Engineer: The target is a PTS EIIA type-2 domain-containing protein.

Target sequence: MTEIKEVIREELIKMELKKRNKREVILELIDLLYEYGVVKDKEKFFEDVWAREQITPTGVGFGVAIPHAKSSAVVSPVVAIGKSSRGVDFEAIDDKPVHLVFLIGVPENARDLHLKILSSLSRRLVHEEFREALMRAKSPHEIVEILSKNIEG

Starting binder: NMTPEEESKFEEAVKFLSELFDEVMKLGGSPEDDRKFKDVLRRWLERTARMLGAKEDPAVKALLARLQ

Here is the predicted structure of the unmutated complex.
């Protein structure tokens, strides 16, 4: 089982997103992944993420969006995280702004890996206390600490 | 009425949501956490089906039954 901490890096966390809409926020996070070196083709990855977003919009409510794709442009499994205090128009199913965006990328040969990442996040994101802790975090380090507090027996 | 391309995209979306549901349930959780996730997934599925005009599709109905 892939642990969330293995795919989340301080360098891949934007504490305040600059953009305010779905398309531009996805591009903003892809730029971050490209700068880090885990995405080798920004345009290809955007095409793959956008295509999936048009089929299954990922603004799932409670201020959360989980755009994702399996893509040949992705070198290794990663999650980019963006926070927005102002809110992003992400066309969420509850018609509310999105404040936490988790952009998930996996290599094309990673069959179920995106599902394992999404399911692990989903288990935690249903908890309001977890979402509030992420919003109160003041640094990428704190975000990583909150995500790493998962105690497994 | 969906085109063949729209139908293929819809089938992929329902399969994805069904597989995500299965993966989340494997991880376990409290009955209340399960209900919260099922509610999110149900709304997600209903919106997807509405966008594609497929609310009466048997696959949608089958997945909705699992989300009860």
């Amino acid at each position: 089982m892939t642990e969330i901490k293995e795919v989340i890096r301080e360098e891949l966390i934007k504490m305040e997103l600059k953009k305010r809409n779905k398309r531009e926020v996805i591009l903003e996070l892809i730029d971050l992944l490209y700068e880090y070196g885990v995405v080798k083709d920004k345009e290809k990855f955007f095409e793959d993420v956008w295509a999936r977003e048009q089929i299954t919009p990922t603004g799932v409510g409670f201020g959360v969006a989980i755009p994702h794709a399996k893509s040949s442009a992705v070198v290794s499994p990663v999650v980019a995280i963006g926070k927005s205090s102002r809110g992003v128009d992400f066309e969420a199913i509850d018609d509310k702004p999105v404040h936490l965006v988790f952009l998930i990328g996996v290599p094309e040969n990673a069959r179920d890996l995106h599902l394992k990442i999404l399911s692990s996040l989903s288990r935690r994101l249903v908890h309001e206390e977890f979402r509030e802790a992420l919003m109160r975090a003041k640094s990428p380090h704190e975000i990583v600490e909150i995500l790493s507090k998962n105690i497994e027996g | 009425n969906m085109t063949p391309e729209e139908e293929s995209k819809f089938e992929e979306a329902v399969k994805f949501l069904s597989e995500l549901f299965d993966e989340v349930m494997k991880l376990g959780g409290s009955p209340e956490d399960d209900r919260k996730f099922k509610d999110v997934l149900r709304r997600w599925l209903e919106r997807t089906a509405r966008m594609l005009g497929a609310k009466e599709d048997p696959a949608v109905k089958a997945l909705l039954a699992r989300l009860q």

Analyst: Every structure and every effect on binding here is a computed prediction, not a measurement.

Engineer: What does R47Y, in the binder's second helix, do?

Analyst: It makes the design far superior by the score and becomes the running best. The arginine hydrogen-bonds to the backbone of target E91 and A92 and rests against I93. Tyrosine gives up those bonds but lies against both P57 and I93, which suggests that this nonpolar patch prefers a ring to a charge. Elsewhere, binder E12, F16 and T48 gain contacts with target I55, R52 and T56, respectively.

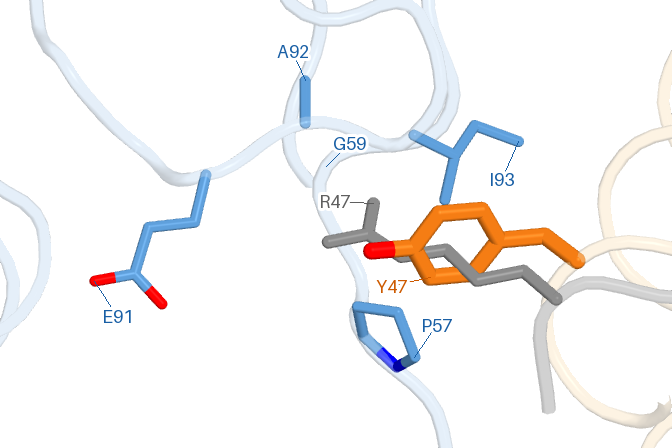
R47Y beside target P57, E91, A92 and I93, with the old side chain gray, the new one orange and target residues blue. These views use one predicted model apiece and draw its polar contacts as dashes; the description keeps to bonds found in a majority of the models.

Engineer: With Y47 in place, what about V24G in the first helix?

Analyst: This variant is superior by the score, so G24 is carried forward. Valine sits against target S119, whereas glycine makes a backbone hydrogen bond to target R123. Binder L27 now reaches target S120, and binder E23 meets target L115, though it also nears the like charge of target D112. Glycine usually destabilizes a helix, but removing the side chain may let this one settle closer.

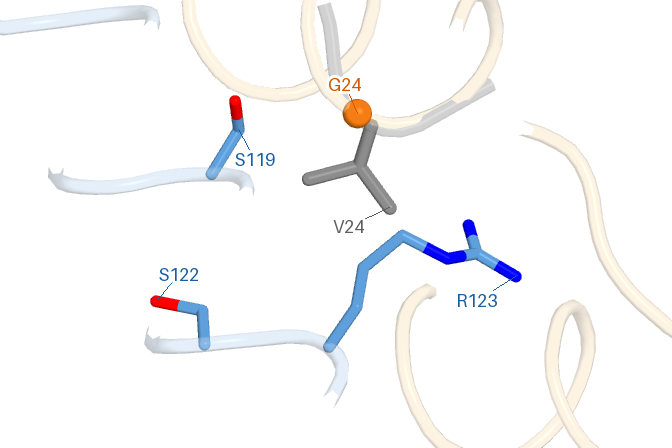
V24G with target S119, S122 and R123.

Engineer: How does E12L, earlier in that helix, fare?

Analyst: The score is about level, and the running best keeps E12. Glutamate and leucine both lean on target I55, so the more hydrophobic side chain finds no new partner.

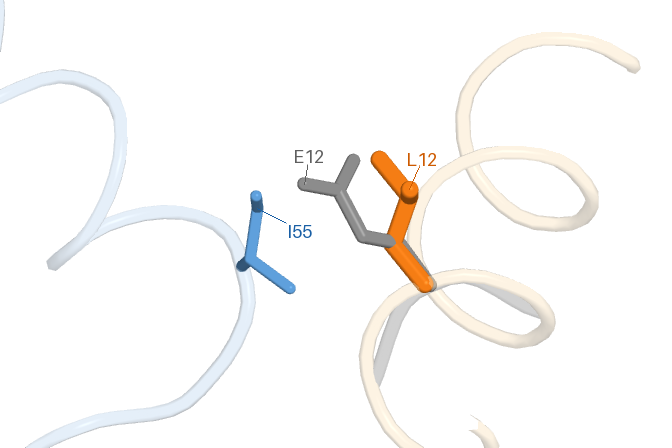
E12L next to target I55.

Engineer: And F37Y in the second helix?

Analyst: It roughly ties with the running best, so F37 stays. Either ring lies against target S122 and R123, and the added hydroxyl appears to be tolerated without contributing. Binder K9 loses its contact with target I55 at no evident cost.

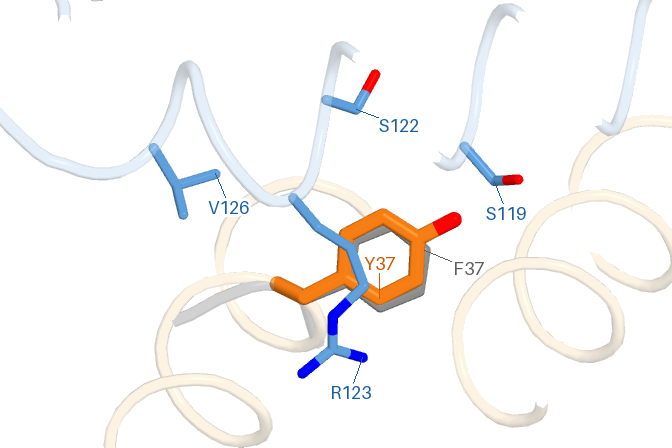
F37Y among target S119, S122, R123 and V126.

Engineer: What happens with F37M at the same position?

Analyst: By the score, it is far inferior and is dropped. Methionine keeps the contact with target R123 but loses S122. Binder T48 also leaves target T56, while binder K36 gains a hydrogen bond to target H127 and binder W44 gains contacts with target T56 and P57. Since phenylalanine and tyrosine both serve, the site probably needs a broad, rigid ring that a flexible chain cannot replace.

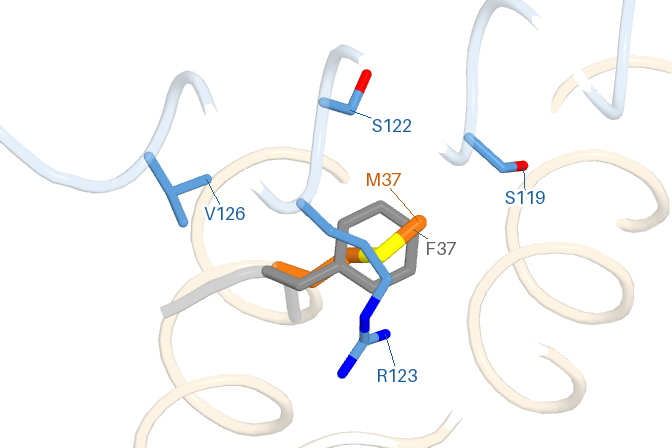
F37M among target S119, S122, R123 and V126.

Engineer: Does R43V, in the second helix, change anything?

Analyst: The score hardly moves, and R43 remains. Arginine only grazes target F62 and I93, and valine only grazes I93, so there seems to be little interaction to lose.

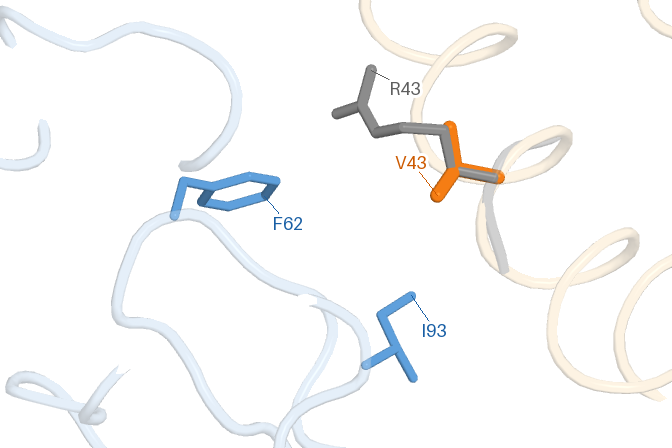
R43V near target F62 and I93.

Engineer: What about E23A in the first helix?

Analyst: It comes out about even and is not kept. Glutamate forms a salt bridge with target K116 and touches L115, but sits near the negative D112. Alanine retains just the L115 contact. Losing an attraction and a repulsion together may leave the balance unchanged.

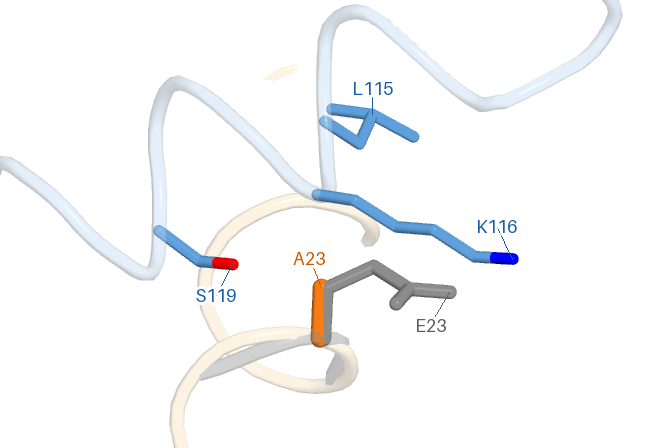
E23A with target L115, K116 and S119.

Engineer: How does M25F, near the end of that helix, compare?

Analyst: It is inferior to the running best by the score, so M25 stays. Both side chains merely brush target R123, and binder K9 loses target I55. That loss also accompanies F37Y without a penalty, so the contacts do not explain this result.

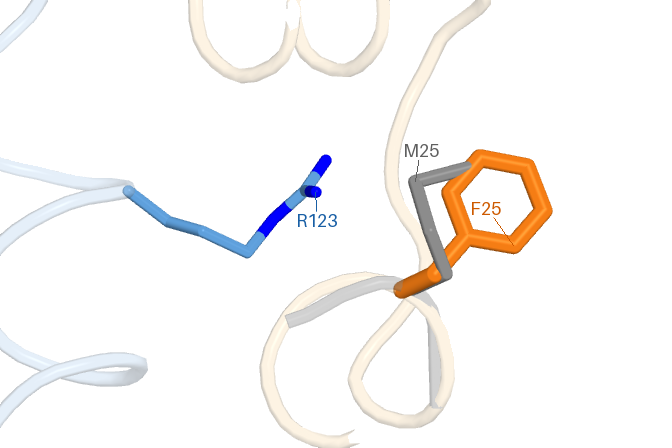
M25F near target R123.

Engineer: What does D33E do at the start of the second helix?

Analyst: It leaves the score much the same, and D33 is retained. Aspartate hydrogen-bonds to target H127. The longer glutamate rests against target H127 and R123 and forms a salt bridge with the latter, while binder V40 loses target V126. These gains and losses may offset each other.

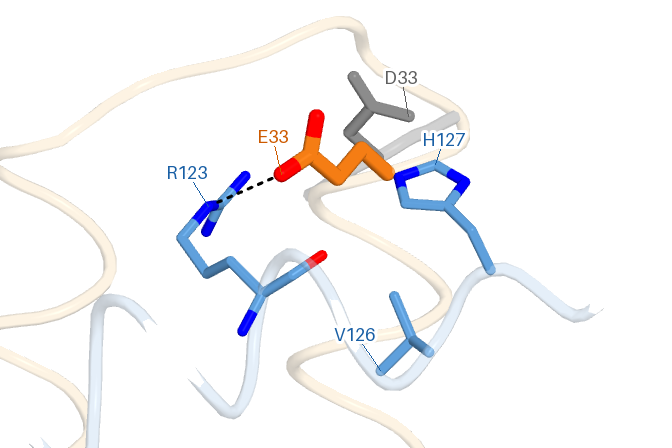
D33E with target R123, V126 and H127.

Engineer: And the charge reversal E23K?

Analyst: The variant is on a par with the running best, which keeps E23. Lysine moves the salt bridge from target K116 to D112, while touching D112, L115 and K116. With opposite target charges side by side, either binder charge probably meets both a partner and an opponent, which fits the similar result with alanine.

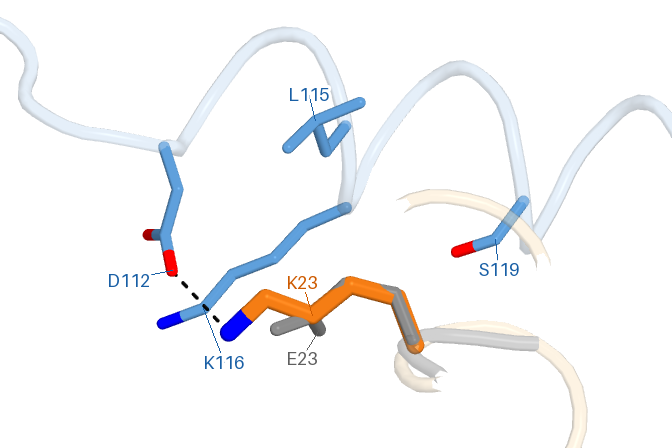
E23K beside target D112, L115 and K116.

Engineer: What comes of D39N in the second helix?

Analyst: There is no real difference in the score, and the mutation is left out. Neither aspartate nor asparagine makes a lasting contact with the target, so this charge appears to matter little to the interface.

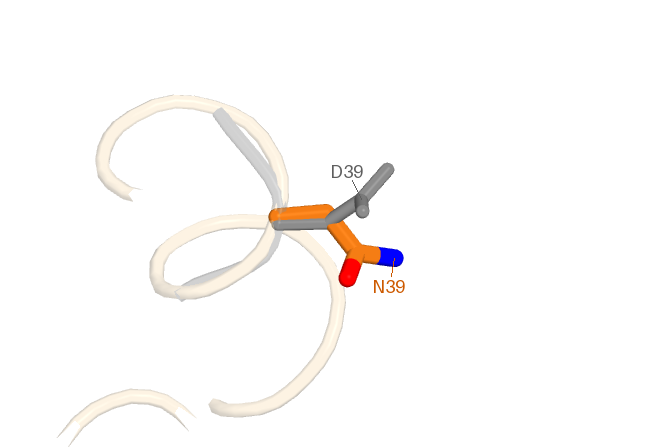
D39N, with no target residue close enough to be drawn.

Engineer: How about K36P in the same helix?

Analyst: It scores about the same, and K36 stays. Proline touches target V126, just as lysine does. Proline often disrupts helices because it lacks a backbone amide hydrogen, but this position is near the helix's beginning, where that may be easier to accommodate.

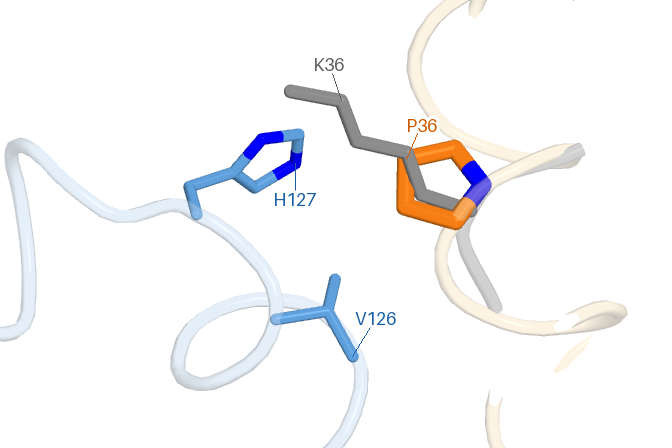
K36P beside target V126 and H127.

Engineer: Back in the first helix, what does E12A give?

Analyst: The result is essentially a tie, leaving the running best unchanged. Alanine still touches target I55, although binder K9 no longer does. Glutamate, leucine and alanine all fare alike, suggesting that neither charge nor length is important here.

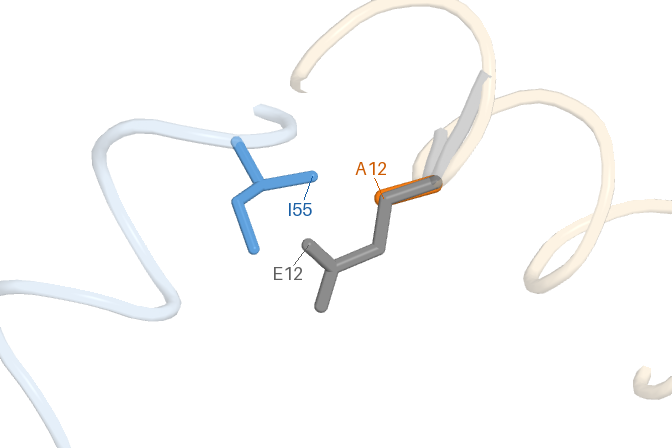
E12A next to target I55.

Engineer: And E19Y, further along that helix?

Analyst: That mutation is far inferior by the score and is discarded. Tyrosine contacts target L115, as glutamate does, but its neighbors change. Binder E23 moves away from target L115 and D112, and binder G24 loses its backbone hydrogen bond to target R123. The bulky ring may push this stretch of helix off the surface, outweighing any relief of charge repulsion.

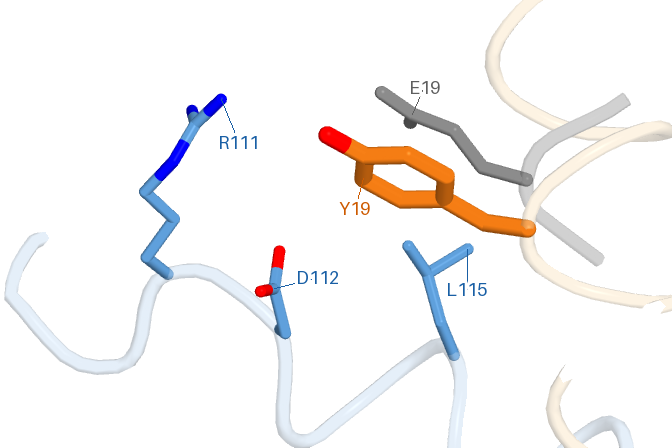
E19Y with target R111, D112 and L115.

Engineer: What is the effect of G24D?

Analyst: The score ranks it inferior, so glycine stays. Aspartate replaces the backbone hydrogen bond to target R123 with side-chain contact and a salt bridge. Meanwhile, binder E19 loses target L115, and binder L27 loses target S120 and R123. With both valine and aspartate behind glycine, close approach seems to be worth more here than a side chain, even one of complementary charge.

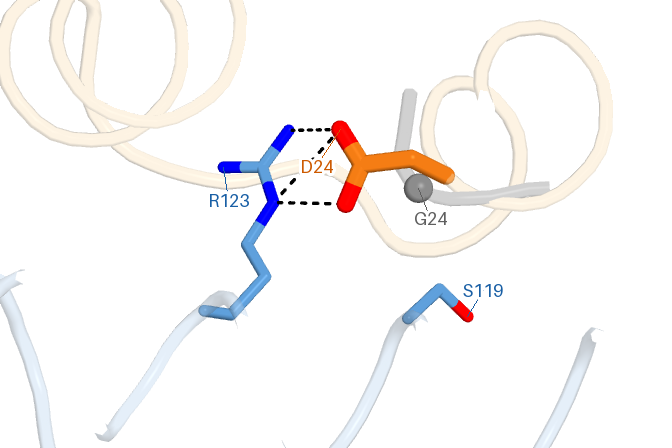
G24D beside target S119 and R123.

Engineer: How does K36M do in the second helix?

Analyst: It is about equal to the running best and is not adopted. Methionine keeps lysine's contact with target V126 and adds H127. Taken with the proline result, that suggests a tolerant position.

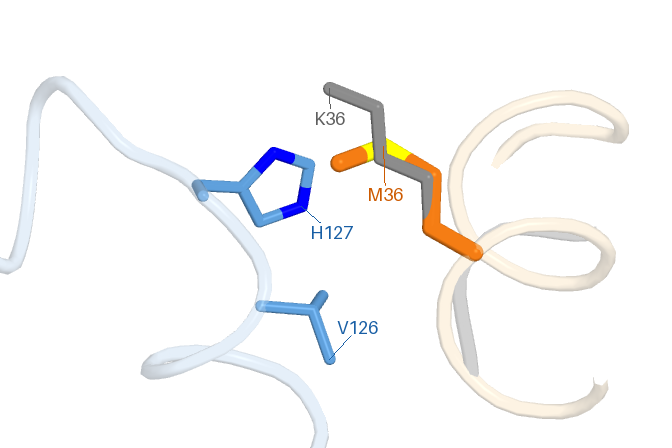
K36M beside target V126 and H127.

Engineer: What about L52Y, at the far end of that helix?

Analyst: This one is superior by the score and becomes the running best. Leucine has no consistent target contact, whereas tyrosine hydrogen-bonds to the backbone of target I55. Binder W44 and T48 also gain hydrogen bonds to target T56, and binder M51 comes to rest against it. The long ring with its polar tip plausibly secures this end of the helix against the target's loop.

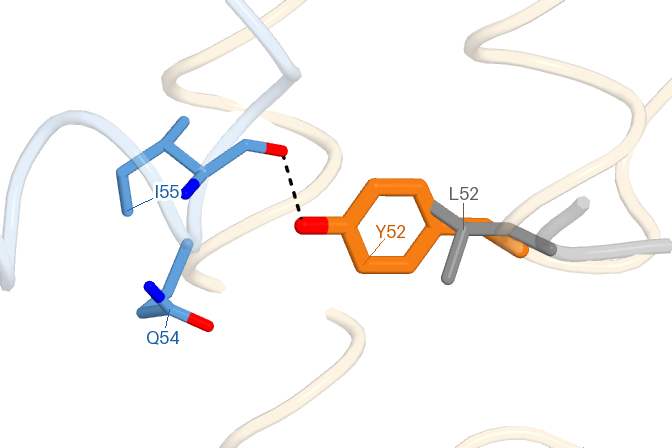
L52Y with target Q54 and I55.

Engineer: With Y52 carried forward, how does the neighboring M51K fare?

Analyst: The score is practically unchanged, and M51 remains. Methionine lies against target T56 and P57, while lysine only skims Q54, I55 and P57. The methionine's packing therefore appears dispensable.

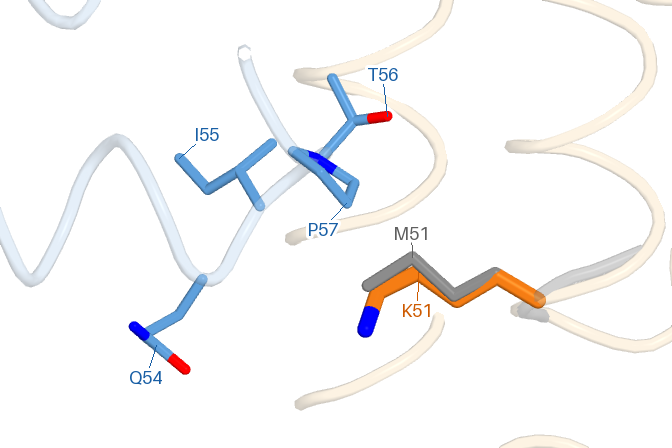
M51K near target Q54, I55, T56 and P57.

Engineer: And R43H, in the middle of that helix?

Analyst: It is neither superior nor inferior to any clear degree, so R43 stays. Arginine lightly touches target F62 and I93, and histidine only I93. Binder W44 gains a contact with target I93, while binder E23 loses target L115. As with valine, the position looks peripheral.

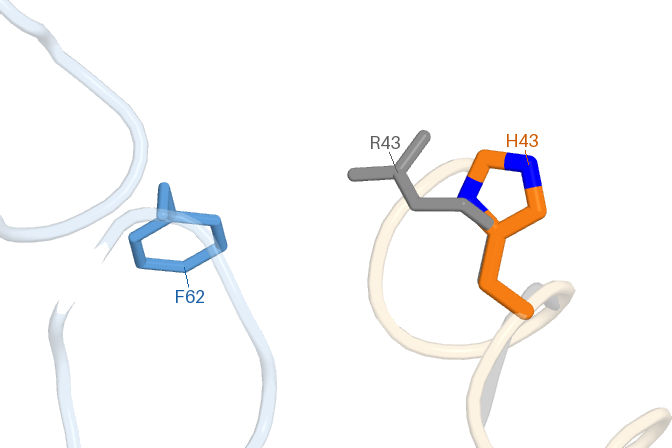
R43H near target F62.

Engineer: Which design is best overall?

Analyst: The one combining R47Y, V24G and L52Y. It is far superior to the start by the score, and its interface is predicted with confidence.

Final binder: NMTPEEESKFEEAVKFLSELFDEGMKLGGSPEDDRKFKDVLRRWLEYTARMYGAKEDPAVKALLARLQ

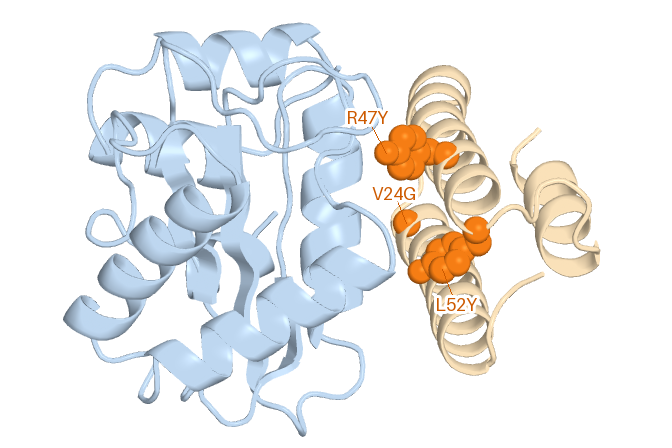
The final complex, with the target pale blue, the binder pale orange and the side chains that differ from the start as orange spheres.

Engineer: What does this target want from a binder?

Analyst: The predictions favor aromatic residues along the binder's second helix: a ring at 37 against target S122 and R123, tyrosine at 47 against target P57 and I93, and tyrosine at 52 reaching the backbone of target I55. On the first helix they favor glycine at 24, apparently for a close fit beside target S119 and R123.

Other modelled contacts support these, though no variant tests them. Binder F16 and L20 cover target L118, binder W44 lies against target T58, V60 and I66, and binder D34 pairs with target R123.

The predictions disfavor methionine at binder position 37, tyrosine at 19, valine or aspartate at 24, and phenylalanine at 25. Binder positions 12, 23, 33, 36, 39, 43 and 51 accept the substitutions tried. None of the new salt bridges improves predicted binding, so shape and well-placed rings appear to count for more than added charge pairs.